How does an antibody grip a surface where charged side chains are interspersed with small residues and greasy patches? That is the problem posed by this site on a WYL domain-containing protein from Bacteroidota. It spans helix, strands and loops, and any polar group the binder covers needs a partner to replace the water it loses.

The target sequence: MAAVTPNIQFTLLVKIEGRLREFNFRKRSAQLYDVDTADEKGARFQFNWKEVDGAWEITSLANLPDWIRRNTSSLREKFHEHLL

The starting antibody Fv: VH: QVQLQQSDAELVKPGASVKISCKASGYTFKYSFIHWVKQKPEQGLEWIGYIYPGSGKSKYNEKFKGKATLTADKSSSTAYMQLNSLTSEDSAVYFCKMGLIAYWGQGTTLTVSS VL: DIVMTQSQKFMSTSLGNRVSVTCKASQNVGNDVAWFQQKPGQSPKTLIYSATERASGVPDRFTGSGSGTDFTLTINNVQSEDLAEYFCQQISSGTFTFGGGTKLEIK

The two are predicted to dock like this:
């Protein structure tokens, strides 16, 4: 039961393959966020962003387009800037 | 296979400075925060701060601003904490750790004695 | 700073018993509490994160519960190797503060 977690949400703008992409984060814990994003056609994609062994990673790559799967380093960099 | 190997124990005099190292292996050093923690028997555990080696930027517990300086060397995969103007209150075991909950170094004992 | 209070500094028990170590936060920290085990002469080891999640390799006899301000680490079927000091830590925001610790003795 995680209903007591404060409702912390924010949007990061990440440049991926020449496009500025919006990633919407909702905190579930200090080590877990739900993330939502969309492509240029409005299709939406959702994934979990989790700290694993000290590094932030996408925990399930199923049904994610390549522009997300191949660019976790850019997402990680922007996320870390947000934390600092 | 992740390891954080800290430098050896130090015995130093009041007023001196010391630099404790934390050499990382088994993961990509620039992607993970390195945190530093102080442990004294009477004060327990205190979070000192963290550094993100990818950018070199750091954040400090206000209590340790001016006392501790965190740096990182990506080429050697080593993080450093310098402690200045040492007093007996700085005598403690200092740990580095990767991330908020992940791996801890073995600790470095600092003894400040006249 | 958020103060984390472990009101029991010492606890004593026998093998096979159940013990509960408590931790109270001075303000709401959601589920952002971790529990650490530190055996004599060793560095801390993470047992629980996000209040209830066991870290990799931690036996299922260790369970975490609570949210908001009141947190509990429960050790079921206490074993001799559980002789240690146990710390909570809030990792929600600001200065990440630790509780004062609870030393578990096994008679």
């Amino acid at each position: 039961m995680a209903a007591v977690t404060p409702n912390i949400q924010f949007t990061l703008l990440v440049k991926i393959e020449g496009r500025l992409r919006e990633f919407n984060f909702r905190k579930r814990s200090a080590q877990l966020y739900d993330v939502d994003t969309a492509d240029e056609k409005g299709a939406r994609f959702q994934f979990n962003w989790k700290e694993v062994d000290g590094a932030w990673e996408i925990t399930s790559l199923a049904n994610l387009p390549d522009w997300i799967r191949r660019n976790t380093s850019s997402l990680r960099e922007k996320f870390h800037e947000h934390l600092l | 296979q992740v390891q954080l190997q800290q430098s050896d124990a130090e015995l130093v005099k009041p007023g001196a400075s010391v630099k404790i190292s934390c050499k990382a292996s088994g993961y990509t050093f620039k992607y993970s925060f390195i945190h530093w923690v102080k442990q004294k028997p009477e004060q327990g555990l205190e979070w000192i701060g963290y550094i993100y080696p990818g950018s070199g930027k750091s954040k400090y517990n206000e209590k340790f601003k001016g006392k501790a300086t965190l740096t990182a060397d990506k080429s050697s995969s080593t993080a450093y904490m310098q402690l200045n103007s040492l007093t007996s209150e700085d005598s403690a075991v200092y740990f580095c750790k990767m991330g908020l909950i992940a791996y801890w170094g073995q600790g470095t004992t600092l003894t400040v004695s006249s | 700073d958020i103060v984390m209070t472990q009101s029991q500094k010492f606890m004593s028990t026998s093998l096979g018993n159940r013990v509960s170590v408590t931790c109270k936060a001075s303000q709401n920290v959601g589920n952002d509490v971790a529990w650490f085990q530190q055996k004599p002469g060793q560095s801390p080891k993470t047992l629980i994160y996000s209040a209830t999640e066991r870290a990799s390799g931690v036996p299922d006899r260790f369970t975490g519960s609570g949210s908001g301000t009141d947190f509990t680490l429960t050790i079921n079927n206490v074993q001799s190797e559980d002789l240690a000091e146990y710390f909570c830590q809030q990792i929600s925001s600001g200065t990440f503060t630790f509780g004062g610790g609870t030393k578990l003795e096994i008679k």

All structures and effects on binding described here come from computation, and none has been measured. Binder residues are marked HC (heavy chain) or LC (light chain) and numbered sequentially along each chain, while unmarked residues belong to the target. Each variant is built on the current lead, the best design so far.

## Variant 1: HC S32L

The predicted effect of HC S32L on binding is detrimental. In CDR-H1, HC Ser32 rests against Gly54 and hydrogen bonds to its backbone. Leucine is bulkier and lacks the hydroxyl, but the variant cannot be reliably placed on the target, so the cause is uncertain. The starting design remains the current lead.

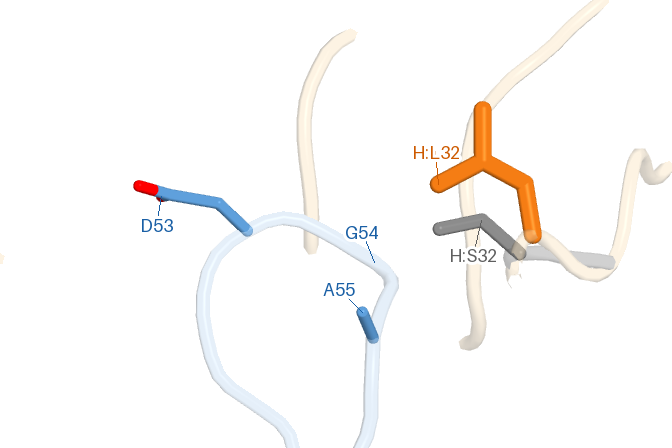
HC S32L near Asp53, Gly54 and Ala55, with the old side chain in gray, the new one in orange and target residues in blue. Here and below, any dashes link polar atoms that lie close in one sampled model; the text goes by what most predictions agree on, which may be fewer bonds.

## Variant 2: HC G99D

Swap in HC G99D and the antibody ends up a weaker predicted binder. HC Gly99, in CDR-H3, just grazes Glu51 and Gly54. No dependable bound model emerges with aspartate, which may lack room or be repelled by Glu51. The glycine stays.

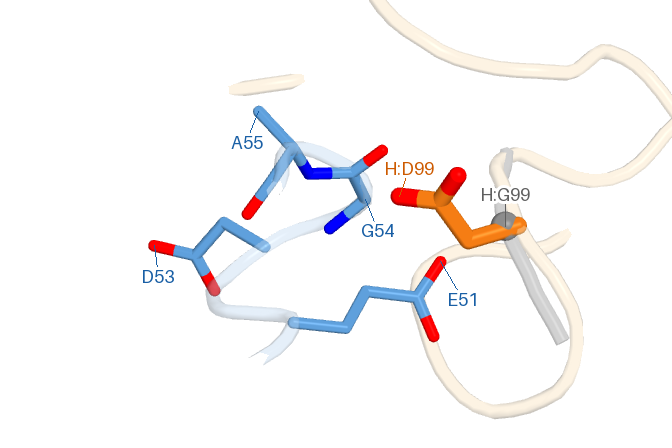
HC G99D laid onto the earlier design's pose, beside Glu51, Asp53, Gly54 and Ala55.

## Variant 3: HC Y31D and I101S

Predicted binding by the HC Y31D and I101S variant far surpasses that of the current lead. In CDR-H1, HC Tyr31 simply lies against Arg76, whereas aspartate keeps that contact and adds a salt bridge. In CDR-H3, HC Ser101 replaces isoleucine's packing against Gln31 with a hydrogen bond.

Elsewhere, LC Glu53 gains a salt bridge to Lys50 and LC Ile91 meets Gln31, while hydrogen bonds from HC Tyr52 to His80 and LC Tyr49 to Lys50 disappear. Better polar pairing plausibly explains the gain, though neither substitution can be credited alone. Both are carried forward.

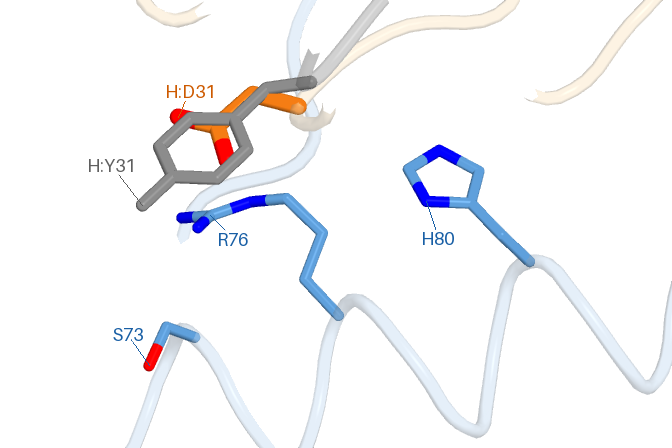
HC Y31D with target residues Ser73, Arg76 and His80.

## Variant 4: HC S58L and LC G30I

Next come HC S58L and LC G30I, and predicted affinity worsens sharply. In CDR-H2, HC Ser58 brushes Leu84, but leucine finds no lasting contact. In CDR-L1, isoleucine settles against Ala3 and Pro6, where glycine only skims Val4. His80 even gains hydrogen bonds from HC Tyr52 and the backbone of HC Asp31. These contacts do not explain the loss, and the pair is dropped.

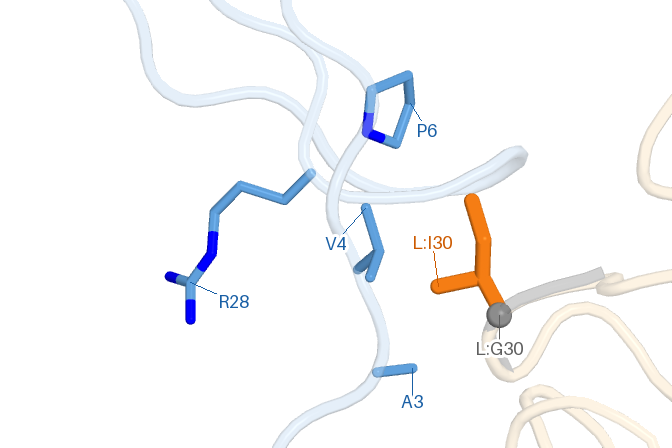
LC G30I with target residues Ala3, Val4, Pro6 and Arg28.

## Variant 5: HC F33I and S58T

With HC F33I and S58T applied, binding is expected to be reduced. The ring of HC Phe33, in CDR-H1, spans His80, Leu83 and Leu84, while isoleucine reaches only His80. HC Thr58 loses serine's faint touch on Leu84, and LC Ser50 loses a hydrogen bond to Gln31. Thinner coverage of the target's leucines may contribute. Neither substitution is kept.

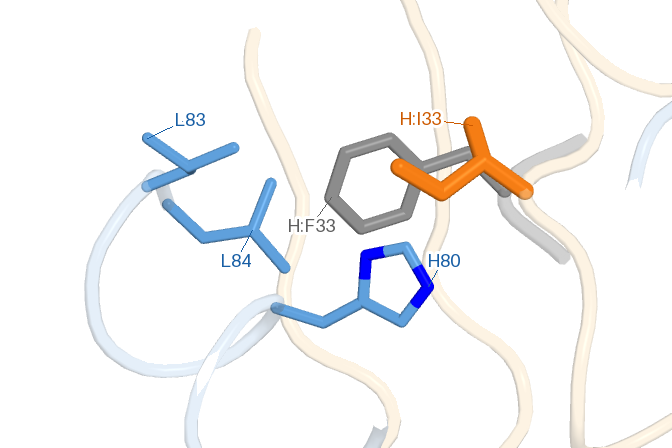
HC F33I facing His80, Leu83 and Leu84.

## Variant 6: HC S32L

Versus the current lead, which now carries HC Asp31 and HC Ser101, the HC S32L variant is predicted to be much the weaker binder. Leucine presses against Gly54 and Ala55 but gives up serine's hydrogen bond to the Gly54 backbone. In this setting, the added packing apparently fails to repay that loss, so serine is retained.

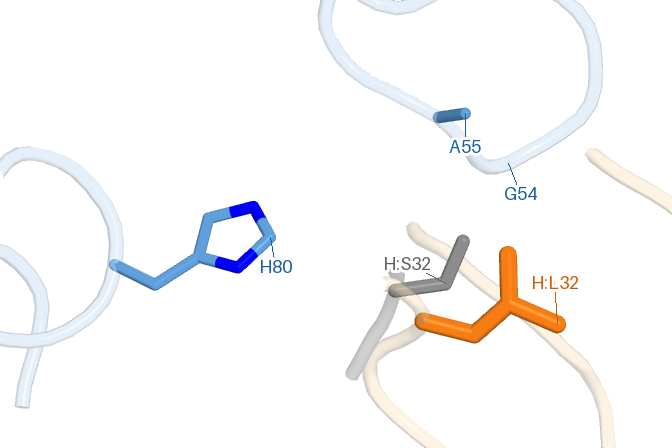
HC S32L with target residues Gly54, Ala55 and His80.

## Variant 7: HC Y52T

The computed effect of HC Y52T on binding is unfavorable. HC Tyr52, in CDR-H2, lies across Glu77, His80 and Leu84. The shorter threonine holds only His80, and HC Phe33 also loses touch with Leu84. This lead seems to depend on the ring's broad reach, and it keeps the tyrosine.

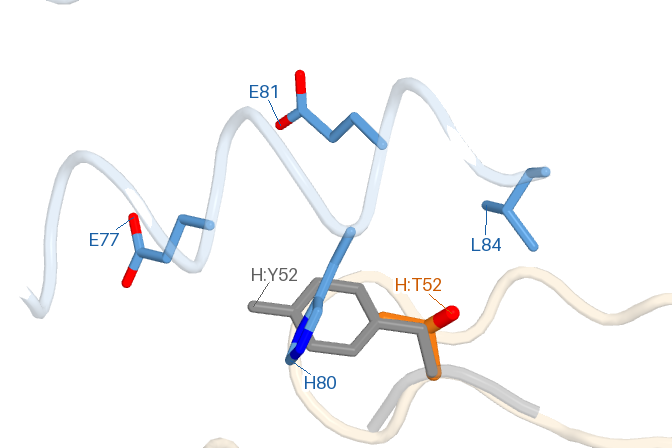
HC Y52T beside Glu77, His80, Glu81 and Leu84.

## Variant 8: HC F33V, LC S50A and LC I91Q

Swap in HC F33V, LC S50A and LC I91Q, and the result is a stronger predicted binder. HC Val33 keeps His80 but lets go of Leu83 and Leu84. LC Ala50, in CDR-L2, gives up serine's hydrogen bond to Gln31, while LC Gln91, in CDR-L3, forms one in place of isoleucine's packing against Ala30 and Gln31.

LC Asp32 also regains a salt bridge to Lys27 seen in the starting design. Lost are the LC Glu53 bridge to Lys50, the HC Ser101 bond to Gln31 and the packing of HC Leu100 against Glu51. The new polar pairings may outweigh these losses, but the contacts single out no cause. All three substitutions enter the current lead.

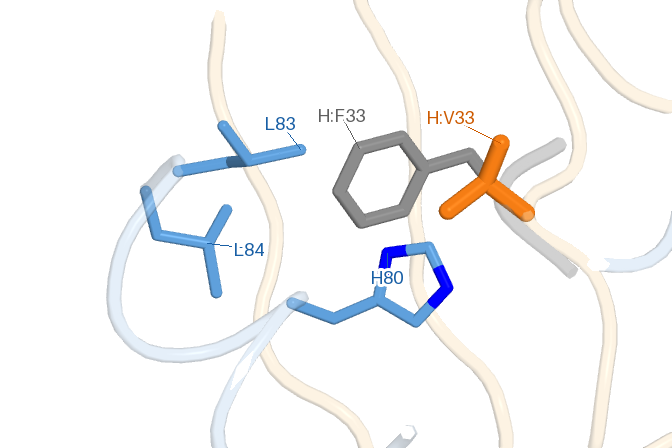
HC F33V facing His80, Leu83 and Leu84.

## Variant 9: HC Y52N, HC M98H and LC N28W

Modelled binding by the variant with HC Y52N, HC M98H and LC N28W trails that of the current lead. HC Asn52 still touches His80 and exchanges packing against Glu77 for a hydrogen bond. HC His98, in CDR-H3, stays against Gly54 and adds a bond to the Asp53 backbone. LC Trp28, in CDR-L1, trades asparagine's bond to the Val4 backbone for contact with Thr5.

New hydrogen bonds must repay the cost of shedding water, and these may not. The set is discarded.

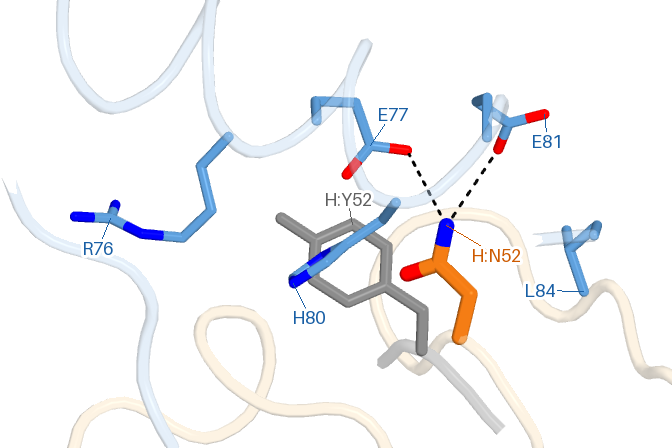
HC Y52N among Arg76, Glu77, His80, Glu81 and Leu84.

## Variant 10: HC V33I, LC D32H and LC Y49A

For HC V33I, LC D32H and LC Y49A together, predicted affinity falls steeply. In the current lead, LC Asp32 of CDR-L1 pairs with Lys27, nestles against Ser29 and Ala30, and hydrogen bonds to the Ala30 backbone. Framework residue LC Tyr49 touches Gln31, and HC Val33 touches His80.

The variant has no trustworthy bound structure. Losing the aspartate's charge is a reasonable suspect, though it is not tested alone. The lead is unchanged.

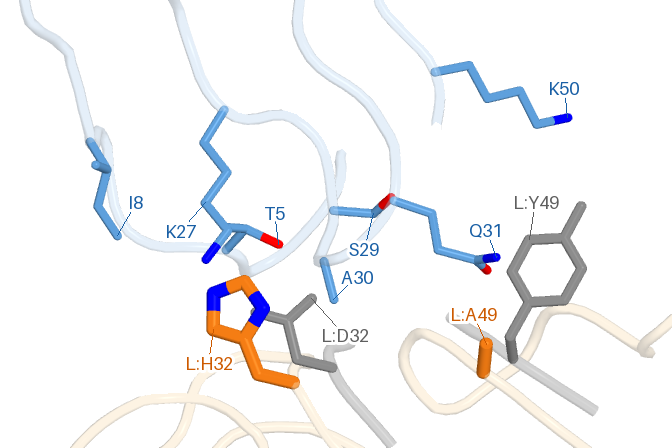
LC D32H and Y49A with target residues including Lys27, Ser29, Ala30, Gln31 and Lys50.

## Variant 11: HC S32L

With HC S32L applied to the current lead, binding is predicted to be enhanced. Leucine again rests on Gly54 and forfeits serine's hydrogen bond, but now the backbone of HC Val33 bonds directly to the Gly54 backbone. HC Tyr52 also gains contact with Arg76, while HC Met98 leaves Gly54.

The replacement bond probably makes the hydroxyl dispensable. Only the substitutions of variant 8 separate this design from variant 6, and the adjacent HC F33V is a tempting but unproven explanation for the reversal. HC Leu32 is carried forward.

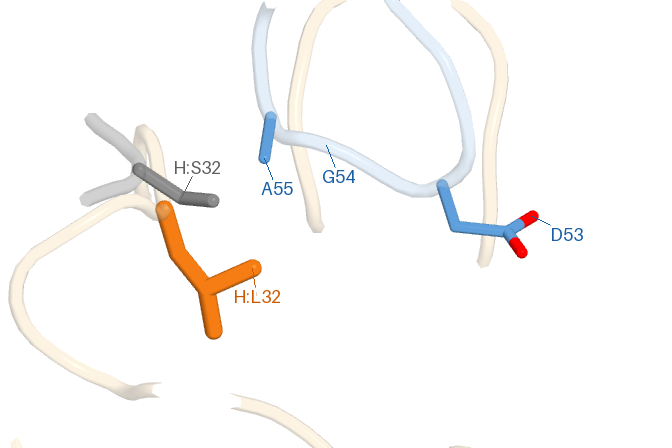
HC S32L beside Asp53, Gly54 and Ala55.

## Variant 12: HC L32R, G99Y and Y103F

Versus the current lead, the HC L32R, G99Y and Y103F variant is expected to bind far more weakly. In the lead, HC Leu32 sits against Gly54, HC Gly99 skims Glu51 and Gly54, and HC Tyr103 of CDR-H3 scarcely reaches Asp53. Arginine and tyrosine may crowd this target loop, but without a credible bound model that remains a guess. None is adopted.

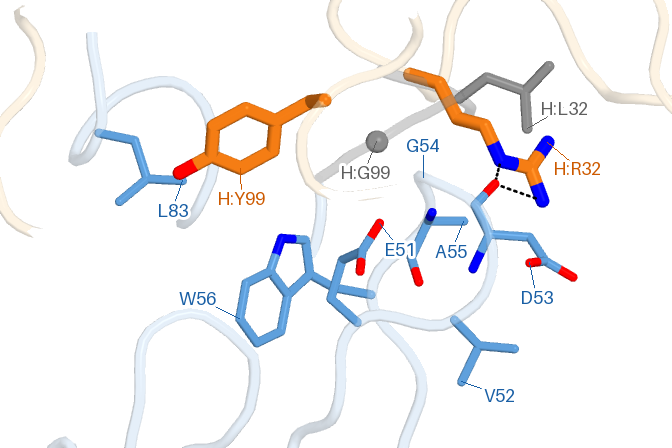
HC L32R and G99Y with the target stretch from Glu51 to Trp56, plus Leu83.

## Variant 13: HC L100F and LC Q91H

The predicted effect of HC L100F with LC Q91H is strongly detrimental. In CDR-H3, HC Leu100 contacts Ala30 and hydrogen bonds through its backbone to Glu51, while LC Gln91 bonds to Gln31. Rigid rings may fit poorly here, although the variant's placement is too uncertain to show it. Leucine and glutamine stay.

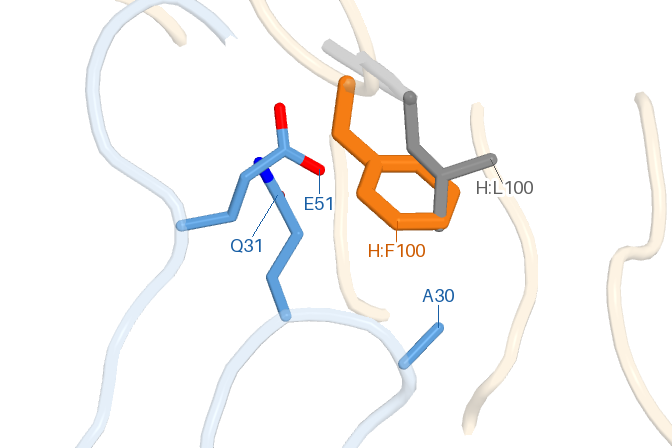
HC L100F near Ala30, Gln31 and Glu51.

## Variant 14: HC L32R

Swap in HC L32R alone and the antibody becomes a much weaker predicted binder. Arginine preserves leucine's contact with Gly54, adds Ala55 and hydrogen bonds to the Asp53 backbone. The contacts do not account for the drop, though partly burying a charge without a salt bridge could be costly. The lead keeps leucine.

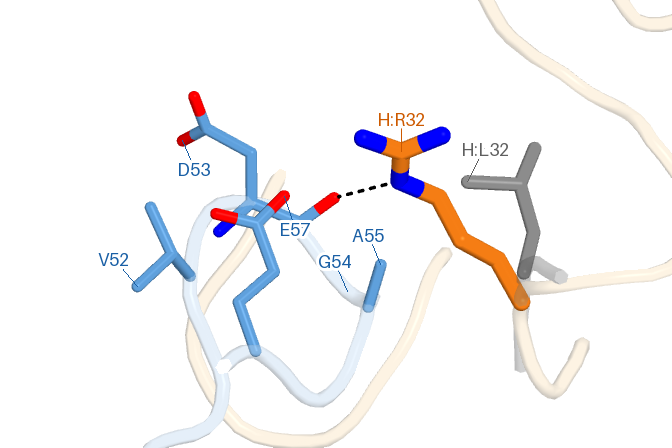
HC L32R beside Val52, Asp53, Gly54, Ala55 and Glu57.

## Variant 15: HC Y52T and S58A

Computed binding by the HC Y52T and S58A variant resembles that of the current lead. HC Thr52 retains His80 but loses Arg76, and HC Ala58 grazes Leu84 just as serine does. Meanwhile, HC Val33 picks up His80 and HC Tyr50 hydrogen bonds to the Leu83 backbone. These gains may offset the missing ring, a compensation not seen in variant 7. The current lead stands.

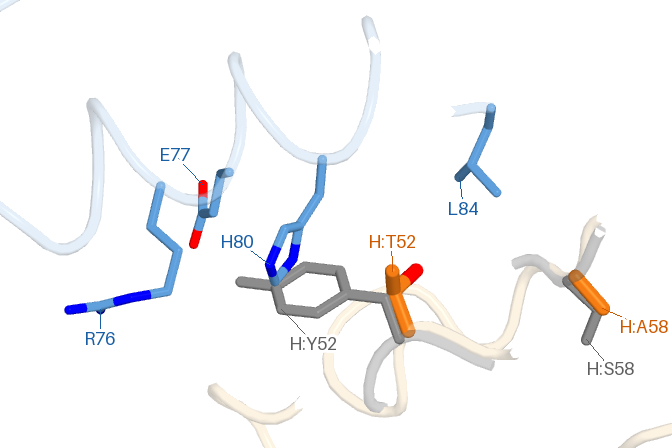
HC Y52T and S58A with Arg76, Glu77, His80 and Leu84.

## What the target wants

The best design overall is variant 11, predicted to bind far better than the start. It carries HC Y31D, S32L, F33V and I101S, together with LC S50A and I91Q.

Its sequence: VH: QVQLQQSDAELVKPGASVKISCKASGYTFKDLVIHWVKQKPEQGLEWIGYIYPGSGKSKYNEKFKGKATLTADKSSSTAYMQLNSLTSEDSAVYFCKMGLSAYWGQGTTLTVSS VL: DIVMTQSQKFMSTSLGNRVSVTCKASQNVGNDVAWFQQKPGQSPKTLIYAATERASGVPDRFTGSGSGTDFTLTINNVQSEDLAEYFCQQQSSGTFTFGGGTKLEIK

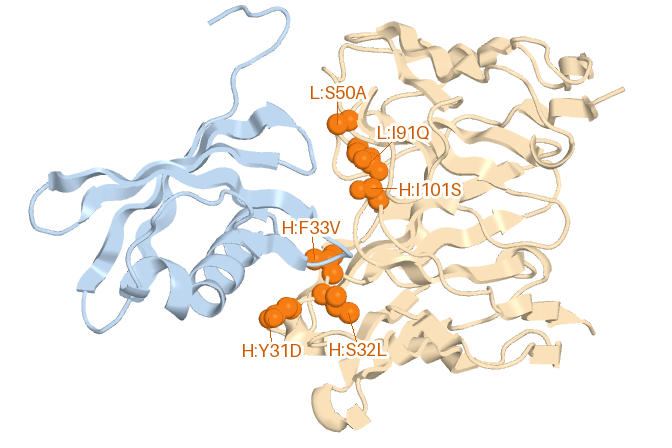
The whole final complex, with the target in pale blue, the binder in pale orange and side chains that differ from the start as orange spheres.

The predictions favor designs that meet the target's polar side chains with complementary ones: HC Asp31 opposite Arg76, LC Asp32 opposite Lys27, and the amide of LC Gln91 opposite Gln31. These positions change only alongside others, so their individual worth is inferred. The target's backbone is engaged too, with LC Asn28, LC Asn31 and LC Asp32 bonding to it at Val4, Arg28 and Ala30.

At Gly54, the favored designs preserve a hydrogen bond to the target's backbone, using either HC Ser32 or the main chain of HC Val33 next to HC Leu32. Packing completes the interface, with HC Leu100 on Ala30, HC Tyr50 on Leu84 and HC Tyr52 across Arg76 and His80. Threonine at HC 52 is tolerated only in a variant where neighboring contacts grow.

The predictions argue against arginine at HC 32 and for keeping glycine at HC 99. More tentatively, they discourage removing the acid at LC 32 or putting rings at HC 100 and LC 91. They also favor retesting a rejected substitution once its neighbors have changed, since the same side chain can hurt in one setting and help in another.